# Substitutions in a minibinder against an ATPase

Target ATPase: MAKADLIAEPGTHEIIMTRTFNAPRDLLFKAMTDPDLVPQWWGQRANSTTVARLEARDGGSWRFVQNDAHGNEFGFHGVYHSVSLDKIIDTFEWEGLPGHVILETMTLEETENGQTTLTVSSVFQSVVDRDGMLMSGMEGGSNESYDRLDELLEKMYASKA

Starting binder: MTYKEVKKEARKKLKEKIKENGESTDGFEEKVELLAIQILYMPPFLGGFESFDEAFDEAYSKI

This is the structural model for those sequences.
Amino acid sequence: MAKADLIAEPGTHEIIMTRTFNAPRDLLFKAMTDPDLVPQWWGQRANSTTVARLEARDGGSWRFVQNDAHGNEFGFHGVYHSVSLDKIIDTFEWEGLPGHVILETMTLEETENGQTTLTVSSVFQSVVDRDGMLMSGMEGGSNESYDRLDELLEKMYASKA
Amino acid sequence: MTYKEVKKEARKKLKEKIKENGESTDGFEEKVELLAIQILYMPPFLGGFESFDEAFDEAYSKI
């Protein structure tokens, strides 16, 4: 339904995506940091996601594995610099392109209407790294993940007793 | 395929495309890097391709 806003100025090495979710901040934070919840939204609908490791705390690490319908595995990992309810700073590495690390800053801001705006700033090591990911179809994949996250949050909010 | 291997194959294919299409060689190495990084990011976003040539053609169409 909603589409994330994306900012990627030519010649910069940054991508900024912003999307508002109809859920309180603590619920969005839980969906992003709970190993039982992440598989339900992270990745494209056609793929399955397994959480190999998720230590959502300062100095913790994470690793997610996607599998497609053909049995291919896609591994991603990173480390958390800091984790708080309103801001998560971590690294992101696609294991198919080793050594090309992205610095992510994820900001969660609660709005007056009880919604939460997520802003993800991704800083790449080079402009060509940024351009390569941007041109590989990442926007569509990210929007699909965010749509799945919307659906999960709706179910979580409806079932909250 | 590694980044080095993908760059090698992309370089070869880009040379062929430039010759076929009569294109400028301006920014050749930058284009090779861009093509290689696109191709390596494709599997998690667009799925796998049957061959390197298909992945290259997809990436080349966007530059």
């Amino acid at each position: 339904m909603a589409k994330a806003d994306l900012i990627a100025e030519p010649g910069t090495h940054e991508i900024i995506m912003t999307r508002t979710f109809n859920a309180p901040r603590d619920l969005l934070f839980k969906a992003m940091t709970d190993p039982d919840l992440v598989p339900q939204w992270w990745g494209q609908r056609a793929n399955s996601t397994t959480v190999a490791r998720l230590e959502a705390r300062d100095g913790g690490s994470w690793r997610f594995v996607q599998n497609d319908a053909h049995g291919n595995e896609f591994g991603f990992h990173g480390v958390y610099h800091s984790v708080s309810l309103d801001k998560i700073i971590d690294t992101f590495e696609w294991e198919g392109l080793p050594g090309h690390v992205i610095l992510e800053t994820m900001t969660l801001e609660e709005t007056e209407n009880g919604q939460t705006t997520l802003t993800v700033s991704s800083v790449f090591q080079s402009v060509v790294d940024r351009d390569g990911m941007l041109m590989s179809g990442m926007e569509g994949g990210s929007n699909e993940s965010y749509d799945r996250l919307d659906e999960l949050l709706e179910k979580m909010y409806a079932s909250k007793a | 395929m590694t980044y080095k291997e993908v760059k090698k194959e992309a370089r070869k294919k880009l040379k062929e495309k430039i010759k076929e299409n009569g294109e400028s060689t301006d920014g050749f190495e930058e284009k090779v890097e861009l093509l290689a990084i696109q191709i390596l990011y494709m599997p998690p976003f667009l799925g796998g391709f049957e061959s390197f040539d298909e992945a290259f053609d997809e990436a080349y169409s966007k530059i």

All structures and changes in binding described here are computed predictions, not experimental observations.

1. What happens if we change binder Phe45 to Glu? In helix 2, this residue lies against target Met133, Ser136, Gly137 and Met138 and makes a backbone hydrogen bond to target Gln44. Prediction: the variant binds much more weakly than the starting design, which remains the current lead. It cannot be placed reliably on the target, probably because a charge suits this methionine-rich patch poorly.

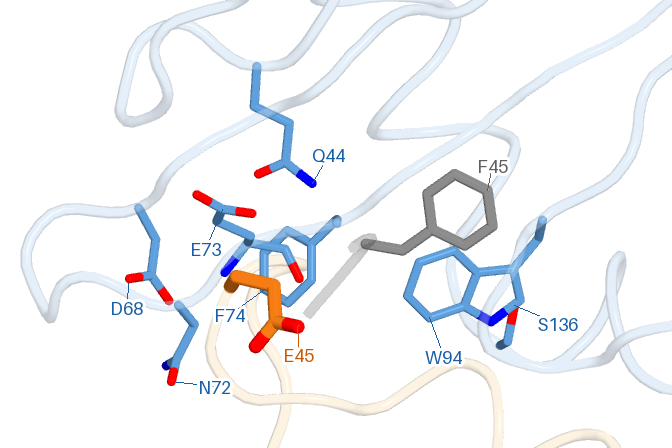
Phe45 to Glu, overlaid on the earlier pose near target Gln44 and Ser136, with the old side chain gray, the new orange and target residues blue. Throughout, dashed lines are the polar contacts of just the one model drawn; the text follows the consensus of the predictions, so the two can differ.

2. Binder Gly48 sits in a loop with no lasting target contact. What does Gly48 to Pro do? Prediction: it binds more tightly and becomes the current lead. The proline grazes target Asp68, Asn72 and Phe74, while binder Met42 gains contact with target Ser136. Such light contact suggests that stiffening the loop may contribute.

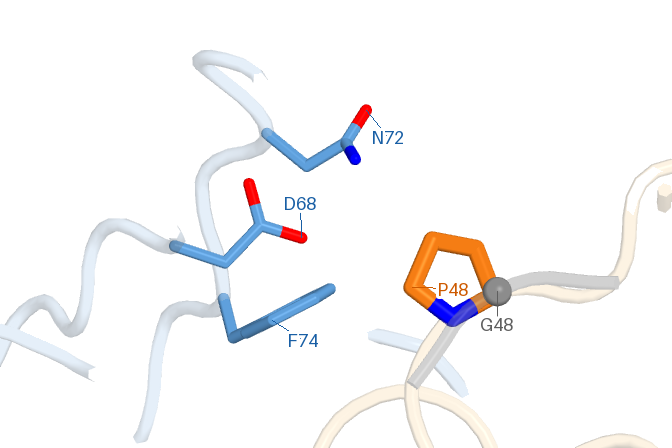
Gly48 to Pro, with target Asp68, Asn72 and Phe74.

3. How does Tyr41 to Leu fare, where binder helix 2 meets target Trp94, Leu97 and Met133? Prediction: binding is much weaker than for the current lead. Leucine trades target Leu97 for Ser136, and binder Leu40, Met42 and Leu46 lose contacts. The aromatic ring may fill this hydrophobic site more completely.

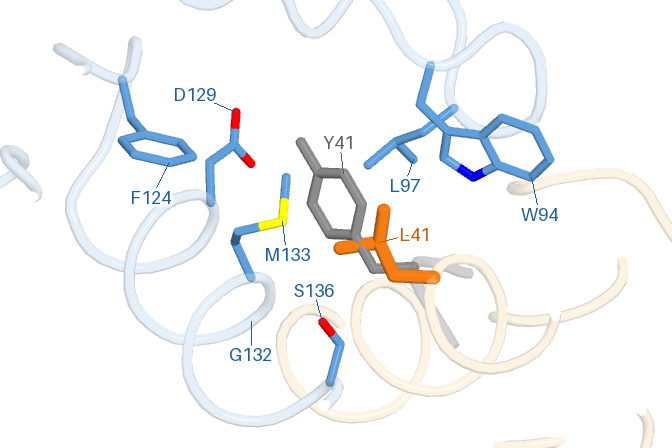
Tyr41 to Leu, with target Trp94, Leu97 and Met133.

4. Earlier in helix 2, binder Leu34 rests against target Val128, Asp131 and Met135. What follows from Leu34 to Tyr? Prediction: this design binds much more weakly. No dependable bound arrangement emerges, perhaps because the ring is too bulky to sit against the target helix.

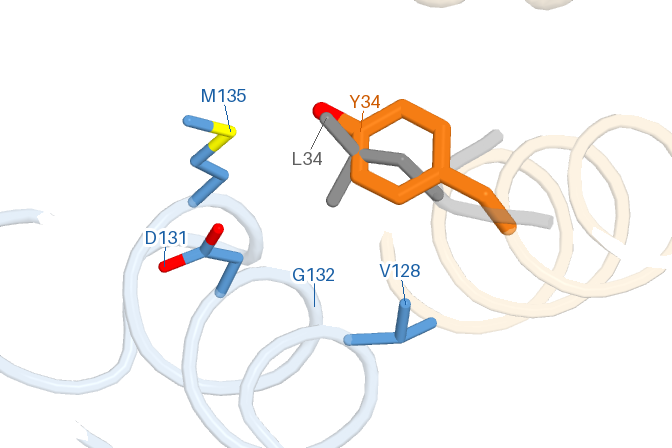
Leu34 to Tyr, with target Val128, Asp131 and Met135.

5. What about binder Leu34 to Ile, an isomer, facing the same target Val128, Asp131 and Met135? Prediction: it binds more weakly. Isoleucine loses Met135, although binder Glu30 picks up target Val128. Branching closer to the backbone seems to cost useful reach.

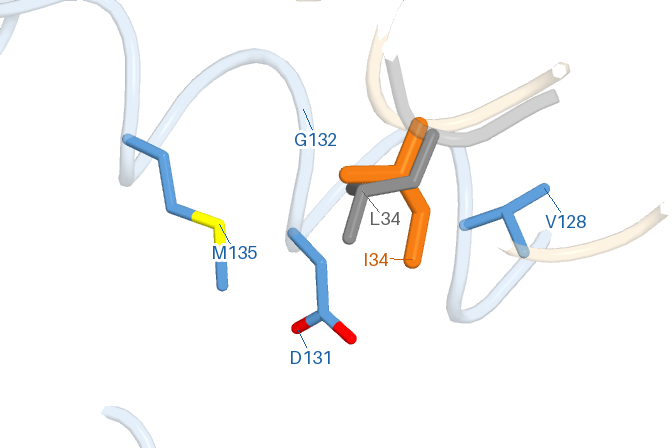
Leu34 to Ile, with target Val128, Asp131 and Met135.

6. How does an unbranched chain, binder Leu34 to Met, compare against target Val128, Asp131 and Met135? Prediction: binding weakens greatly. Methionine retains Asp131 and Met135 but lets go of Val128, suggesting that shape matters here as well as hydrophobicity.

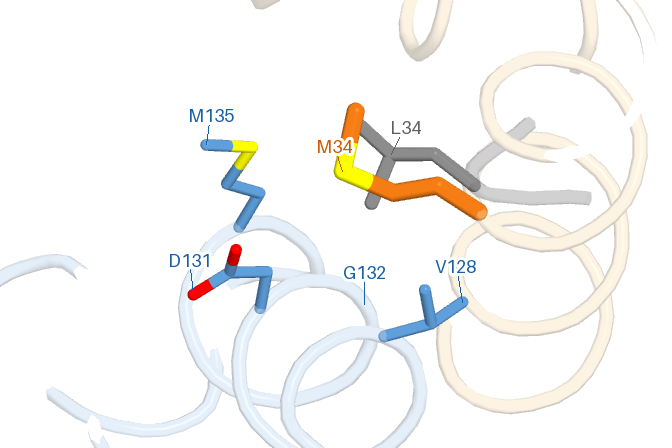
Leu34 to Met, with target Val128, Asp131 and Met135.

7. In helix 3, binder Lys62 touches target Met135 and hydrogen-bonds to its backbone. What does Lys62 to Thr change? Prediction: binding is about the same, and the current lead keeps lysine. Threonine only brushes Met135, but binder Gln38 now bonds to that backbone, possibly compensating.

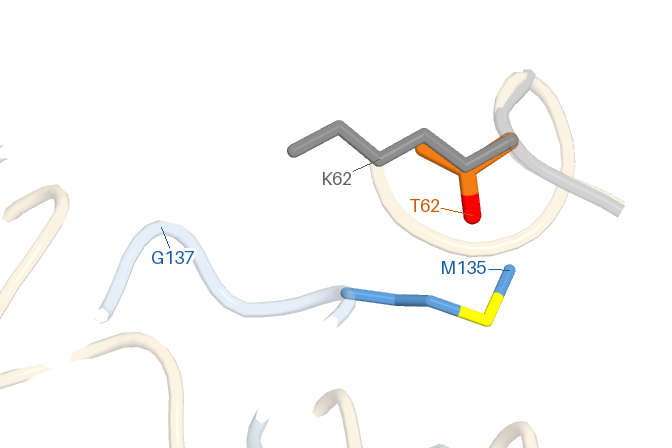
Lys62 to Thr, with target Met135 and Gly137.

8. What if the binder combines Tyr41 to Ile, Pro44 to Phe and Pro48 to Tyr? Tyr41 contacts target Trp94, Leu97 and Met133; Pro44 meets target Phe74, Phe76 and Trp94, with a backbone hydrogen bond to Gln44; Pro48 grazes target Asp68, Asn72 and Phe74. Prediction: binding is essentially unchanged, and none is kept. Ile41 adds target Ser136, Phe44 exchanges target Trp94 and Gln44 for Gln66, and Tyr48 reaches target His70. Gains and losses may cancel.

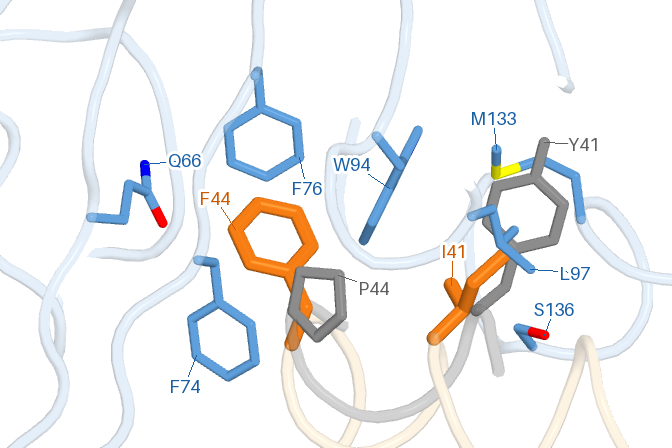
Tyr41 to Ile and Pro44 to Phe, with target Gln66, Phe74 and Trp94.

9. What does binder Tyr41 to Met do alone, replacing the ring beside target Trp94, Leu97 and Met133? Prediction: the variant binds more weakly. Methionine holds Leu97 and Met133 but loses Trp94, plausibly because a slender chain offers tryptophan less surface than a ring does.

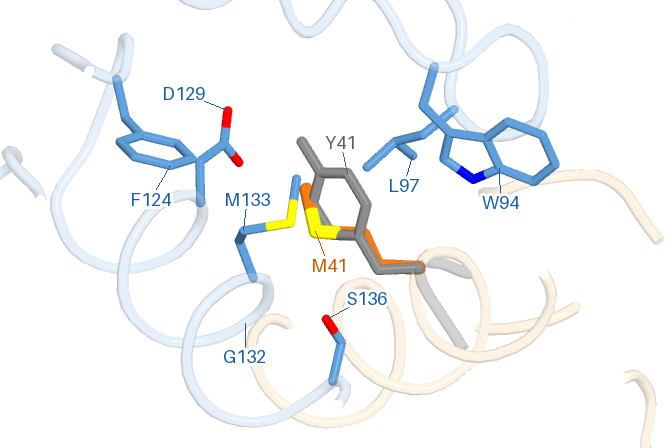
Tyr41 to Met, with target Trp94, Leu97 and Met133.

10. How do Ile37 to Ala, Tyr41 to Glu and Leu46 to Phe fare together in binder helix 2? Ile37 touches target Leu97, Asp129 and Gly132; Tyr41, target Trp94, Leu97 and Met133; and Leu46, target Ser136. Prediction: they make binding much weaker. The binder's placement is uncertain. Lost hydrophobic surface and a buried charge are plausible causes, but the effects cannot be separated.

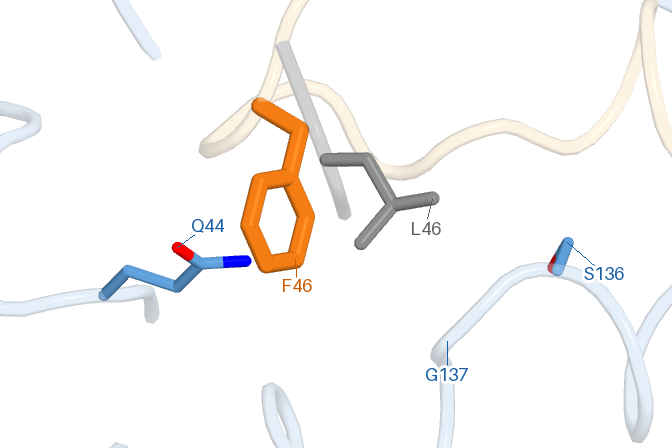
Leu46 to Phe, overlaid on the earlier pose near target Gln44, Ser136 and Gly137.

11. Binder Leu40, in helix 2, leans on target Leu97 and makes a backbone hydrogen bond to target Trp94. What comes of Leu40 to Phe? Prediction: the design binds much more weakly. It has no trustworthy docked position; the larger ring may prevent the close approach that this bond requires.

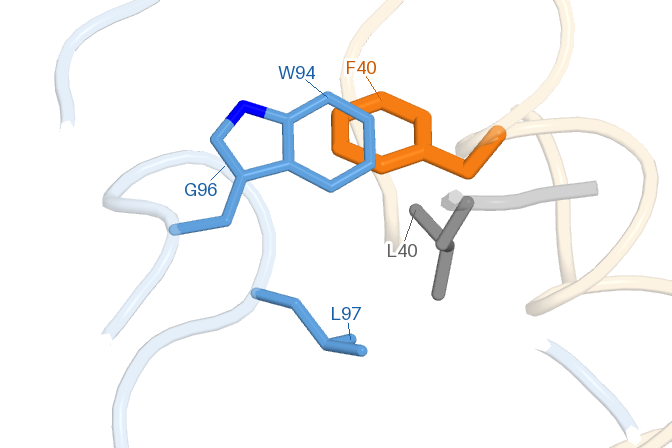
Leu40 to Phe, with target Trp94, Gly96 and Leu97.

12. What if binder Leu34 to Ser puts a small polar group opposite target Val128, Asp131 and Met135? Prediction: binding is far weaker. Only a faint touch on Val128 remains, so serine is probably too short to cover this patch.

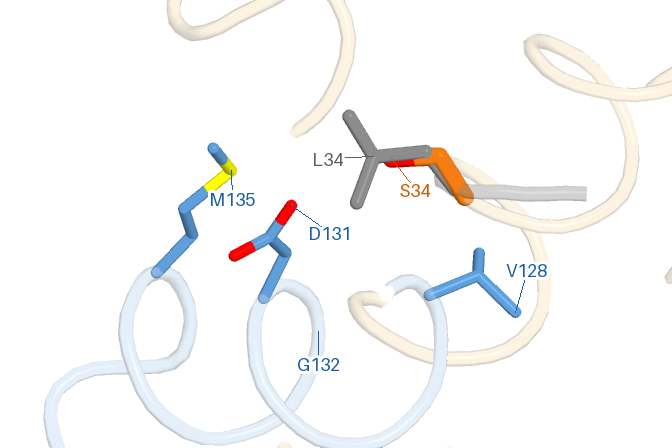
Leu34 to Ser, with target Val128, Asp131 and Met135.

13. In binder helix 2, Glu33 skims target Val128, Leu34 covers target Val128, Asp131 and Met135, and Met42 meets target Ser136. What do Glu33 to Pro, Leu34 to Ala and Met42 to Ile produce? Prediction: the combination binds much more weakly. The new residues make only glancing contacts. Losing leucine could explain this, though proline may also disturb the helix.

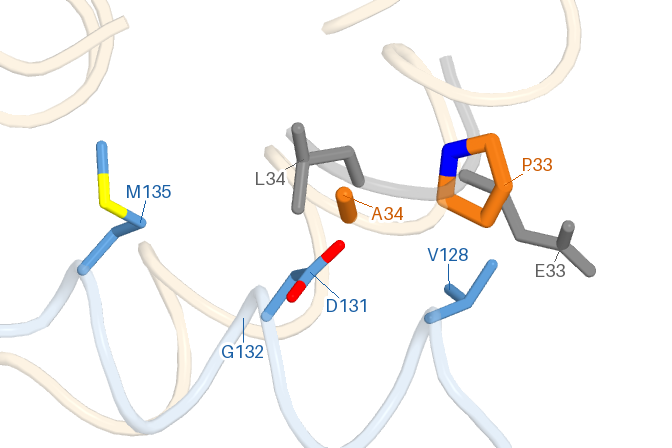
Leu34 to Ala and Glu33 to Pro, with target Val128 and Gly132.

14. Binder Pro43, late in helix 2, sits against target Phe74. What is the effect of Pro43 to Tyr? Prediction: the variant binds more tightly, making it the current lead. Tyrosine itself hardly meets Phe74. Elsewhere some contacts fade, while binder Gln38 bonds to the backbone of target Met135, binder Leu46 reaches target Gly137 and binder Pro48 reaches target His70. Removing proline may let the helix settle differently.

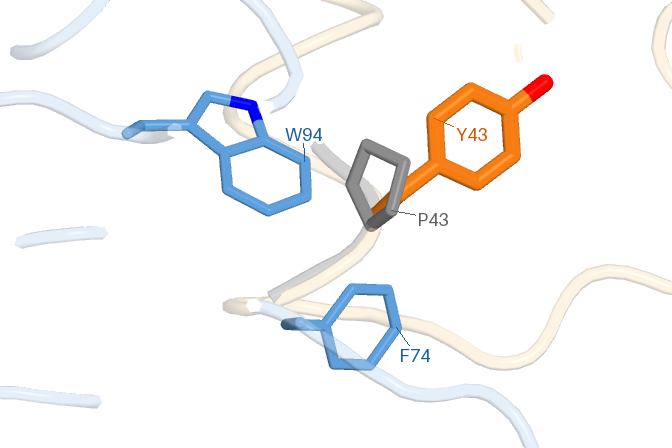
Pro43 to Tyr, with target Phe74 and Trp94.

15. Binder Ile37 now contacts target Val128 and Asp129. How does Ile37 to Phe compare? Prediction: it binds more weakly than the current lead. The ring adds target Leu97 and His100, and binder Tyr41 gains a hydrogen bond to target Asp129, while binder Glu33, Gln38 and Leu46 lose contacts. These mixed changes do not clearly explain the result.

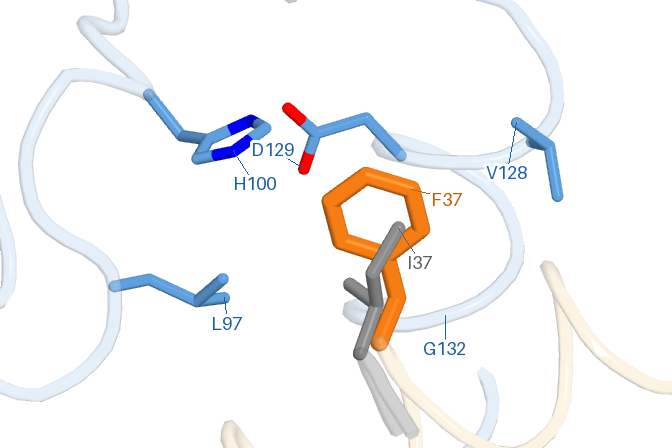
Ile37 to Phe, with target Leu97, His100, Val128 and Asp129.

16. What happens with binder Tyr41 to Trp, Tyr43 to Lys and Pro44 to Val? Tyr41 touches target Trp94, Leu97 and Met133; Tyr43 grazes target Phe74; Pro44 meets target Phe74, Phe76 and Trp94 and bonds to Gln44. Prediction: this design binds more tightly and becomes the current lead. Trp41 adds target Phe76 and Phe92, Lys43 hydrogen-bonds to target Asn72 and rests on Phe74, and Val44 keeps only target Phe74 and Trp94. Fuller occupation of the aromatic pocket may help, but no substitution is tested alone.

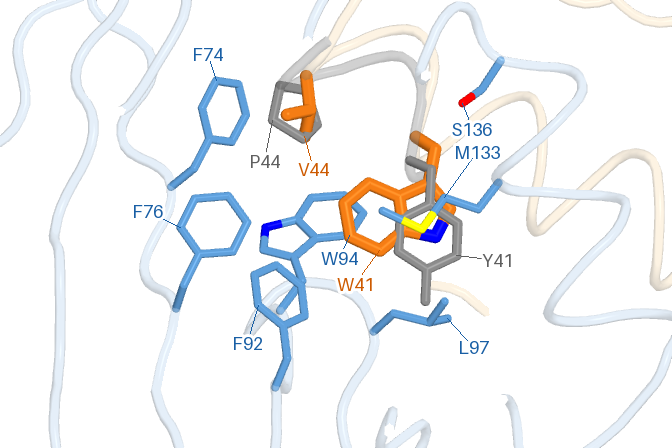
Tyr41 to Trp and Pro44 to Val, with target Phe74, Phe76, Phe92 and Trp94.

17. Given that binder Lys43 bonds to target Asn72 and lies along Phe74, what does Lys43 to Leu do? Prediction: binding stays about level, and lysine is retained. Leucine loses the bond and scarcely reaches Phe74, suggesting that these contacts contribute little overall.

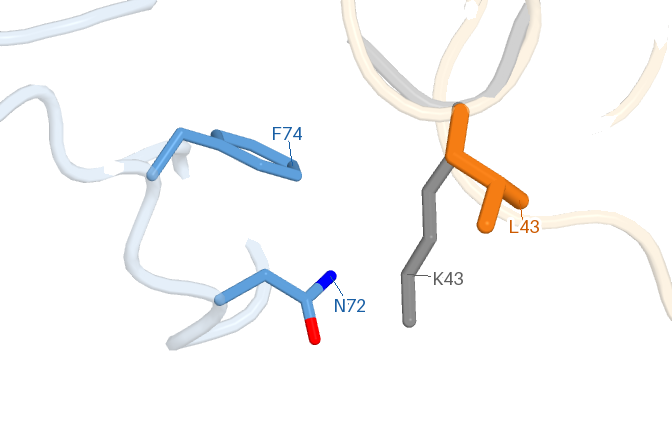
Lys43 to Leu, with target Asn72 and Phe74.

18. What about binder Trp41 to Ile, Met42 to Tyr and Leu46 to Tyr? Trp41 occupies target Phe76, Phe92, Trp94, Leu97 and Met133's shared pocket; Met42 touches target Ser136; Leu46 skims target Ser136 and Gly137. Prediction: the variant binds much more weakly. Ile41 loses target Phe76, Phe92 and Leu97, Tyr42 only brushes target Ser136, and Tyr46 bonds to the backbone of target Gly137. The emptier pocket may outweigh that bond, although the effects are entangled.

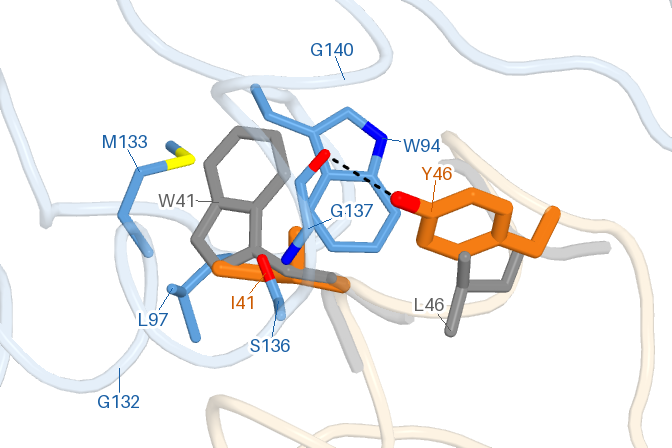
Trp41 to Ile and Leu46 to Tyr, with target Trp94, Met133 and Gly137.

19. Binder Tyr3, in helix 1, contacts target Leu97 and His100; Met42 meets target Ser136; and Val44 meets target Phe74 and Trp94. How do Tyr3 to Arg, Met42 to Gln and Val44 to Thr fare? Prediction: binding is weaker. The new residues keep those partners, with Arg3 hydrogen-bonding to His100, but binder Trp41 loses target Phe76 and binder Gln38 loses its bond to target Met135. Greater polarity may suit these largely hydrophobic surfaces less well.

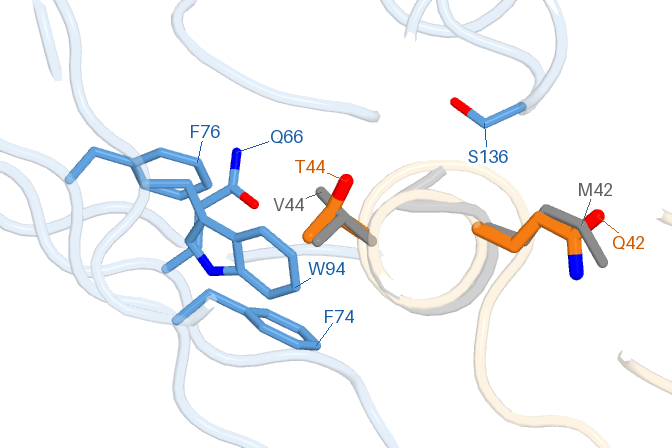
Val44 to Thr and Met42 to Gln, with target Phe74, Trp94 and Ser136.

The best design comes from trial 16 and carries Tyr41 to Trp, Pro43 to Lys, Pro44 to Val and Gly48 to Pro. It is predicted to bind much more tightly than the start, with a confidently modelled interface.

Final binder: MTYKEVKKEARKKLKEKIKENGESTDGFEEKVELLAIQILWMKVFLGPFESFDEAFDEAYSKI

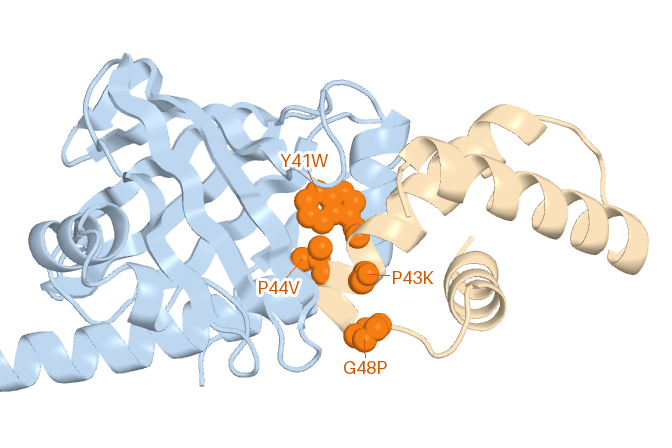
The final complex, with the target pale blue, the binder pale orange and side chains that differ from the start as orange spheres.

What, then, does this target want? The predictions favor a largely hydrophobic face on binder helix 2: leucine at 34 against the target helix, isoleucine at 37, leucine at 40, and phenylalanine at 45 beside target Met133 and Met138. At binder position 41 they favor a large aromatic, with tryptophan reaching target Phe76, Phe92 and Trp94 in the best combination, alongside a compact nonpolar residue at 44. Proline is preferred to glycine at binder position 48, while 43 and 62 tolerate some variety. The predictions argue against negative charge at 45, larger rings at 34, 37 or 40, and shrinking or reshaping the binder's Leu34.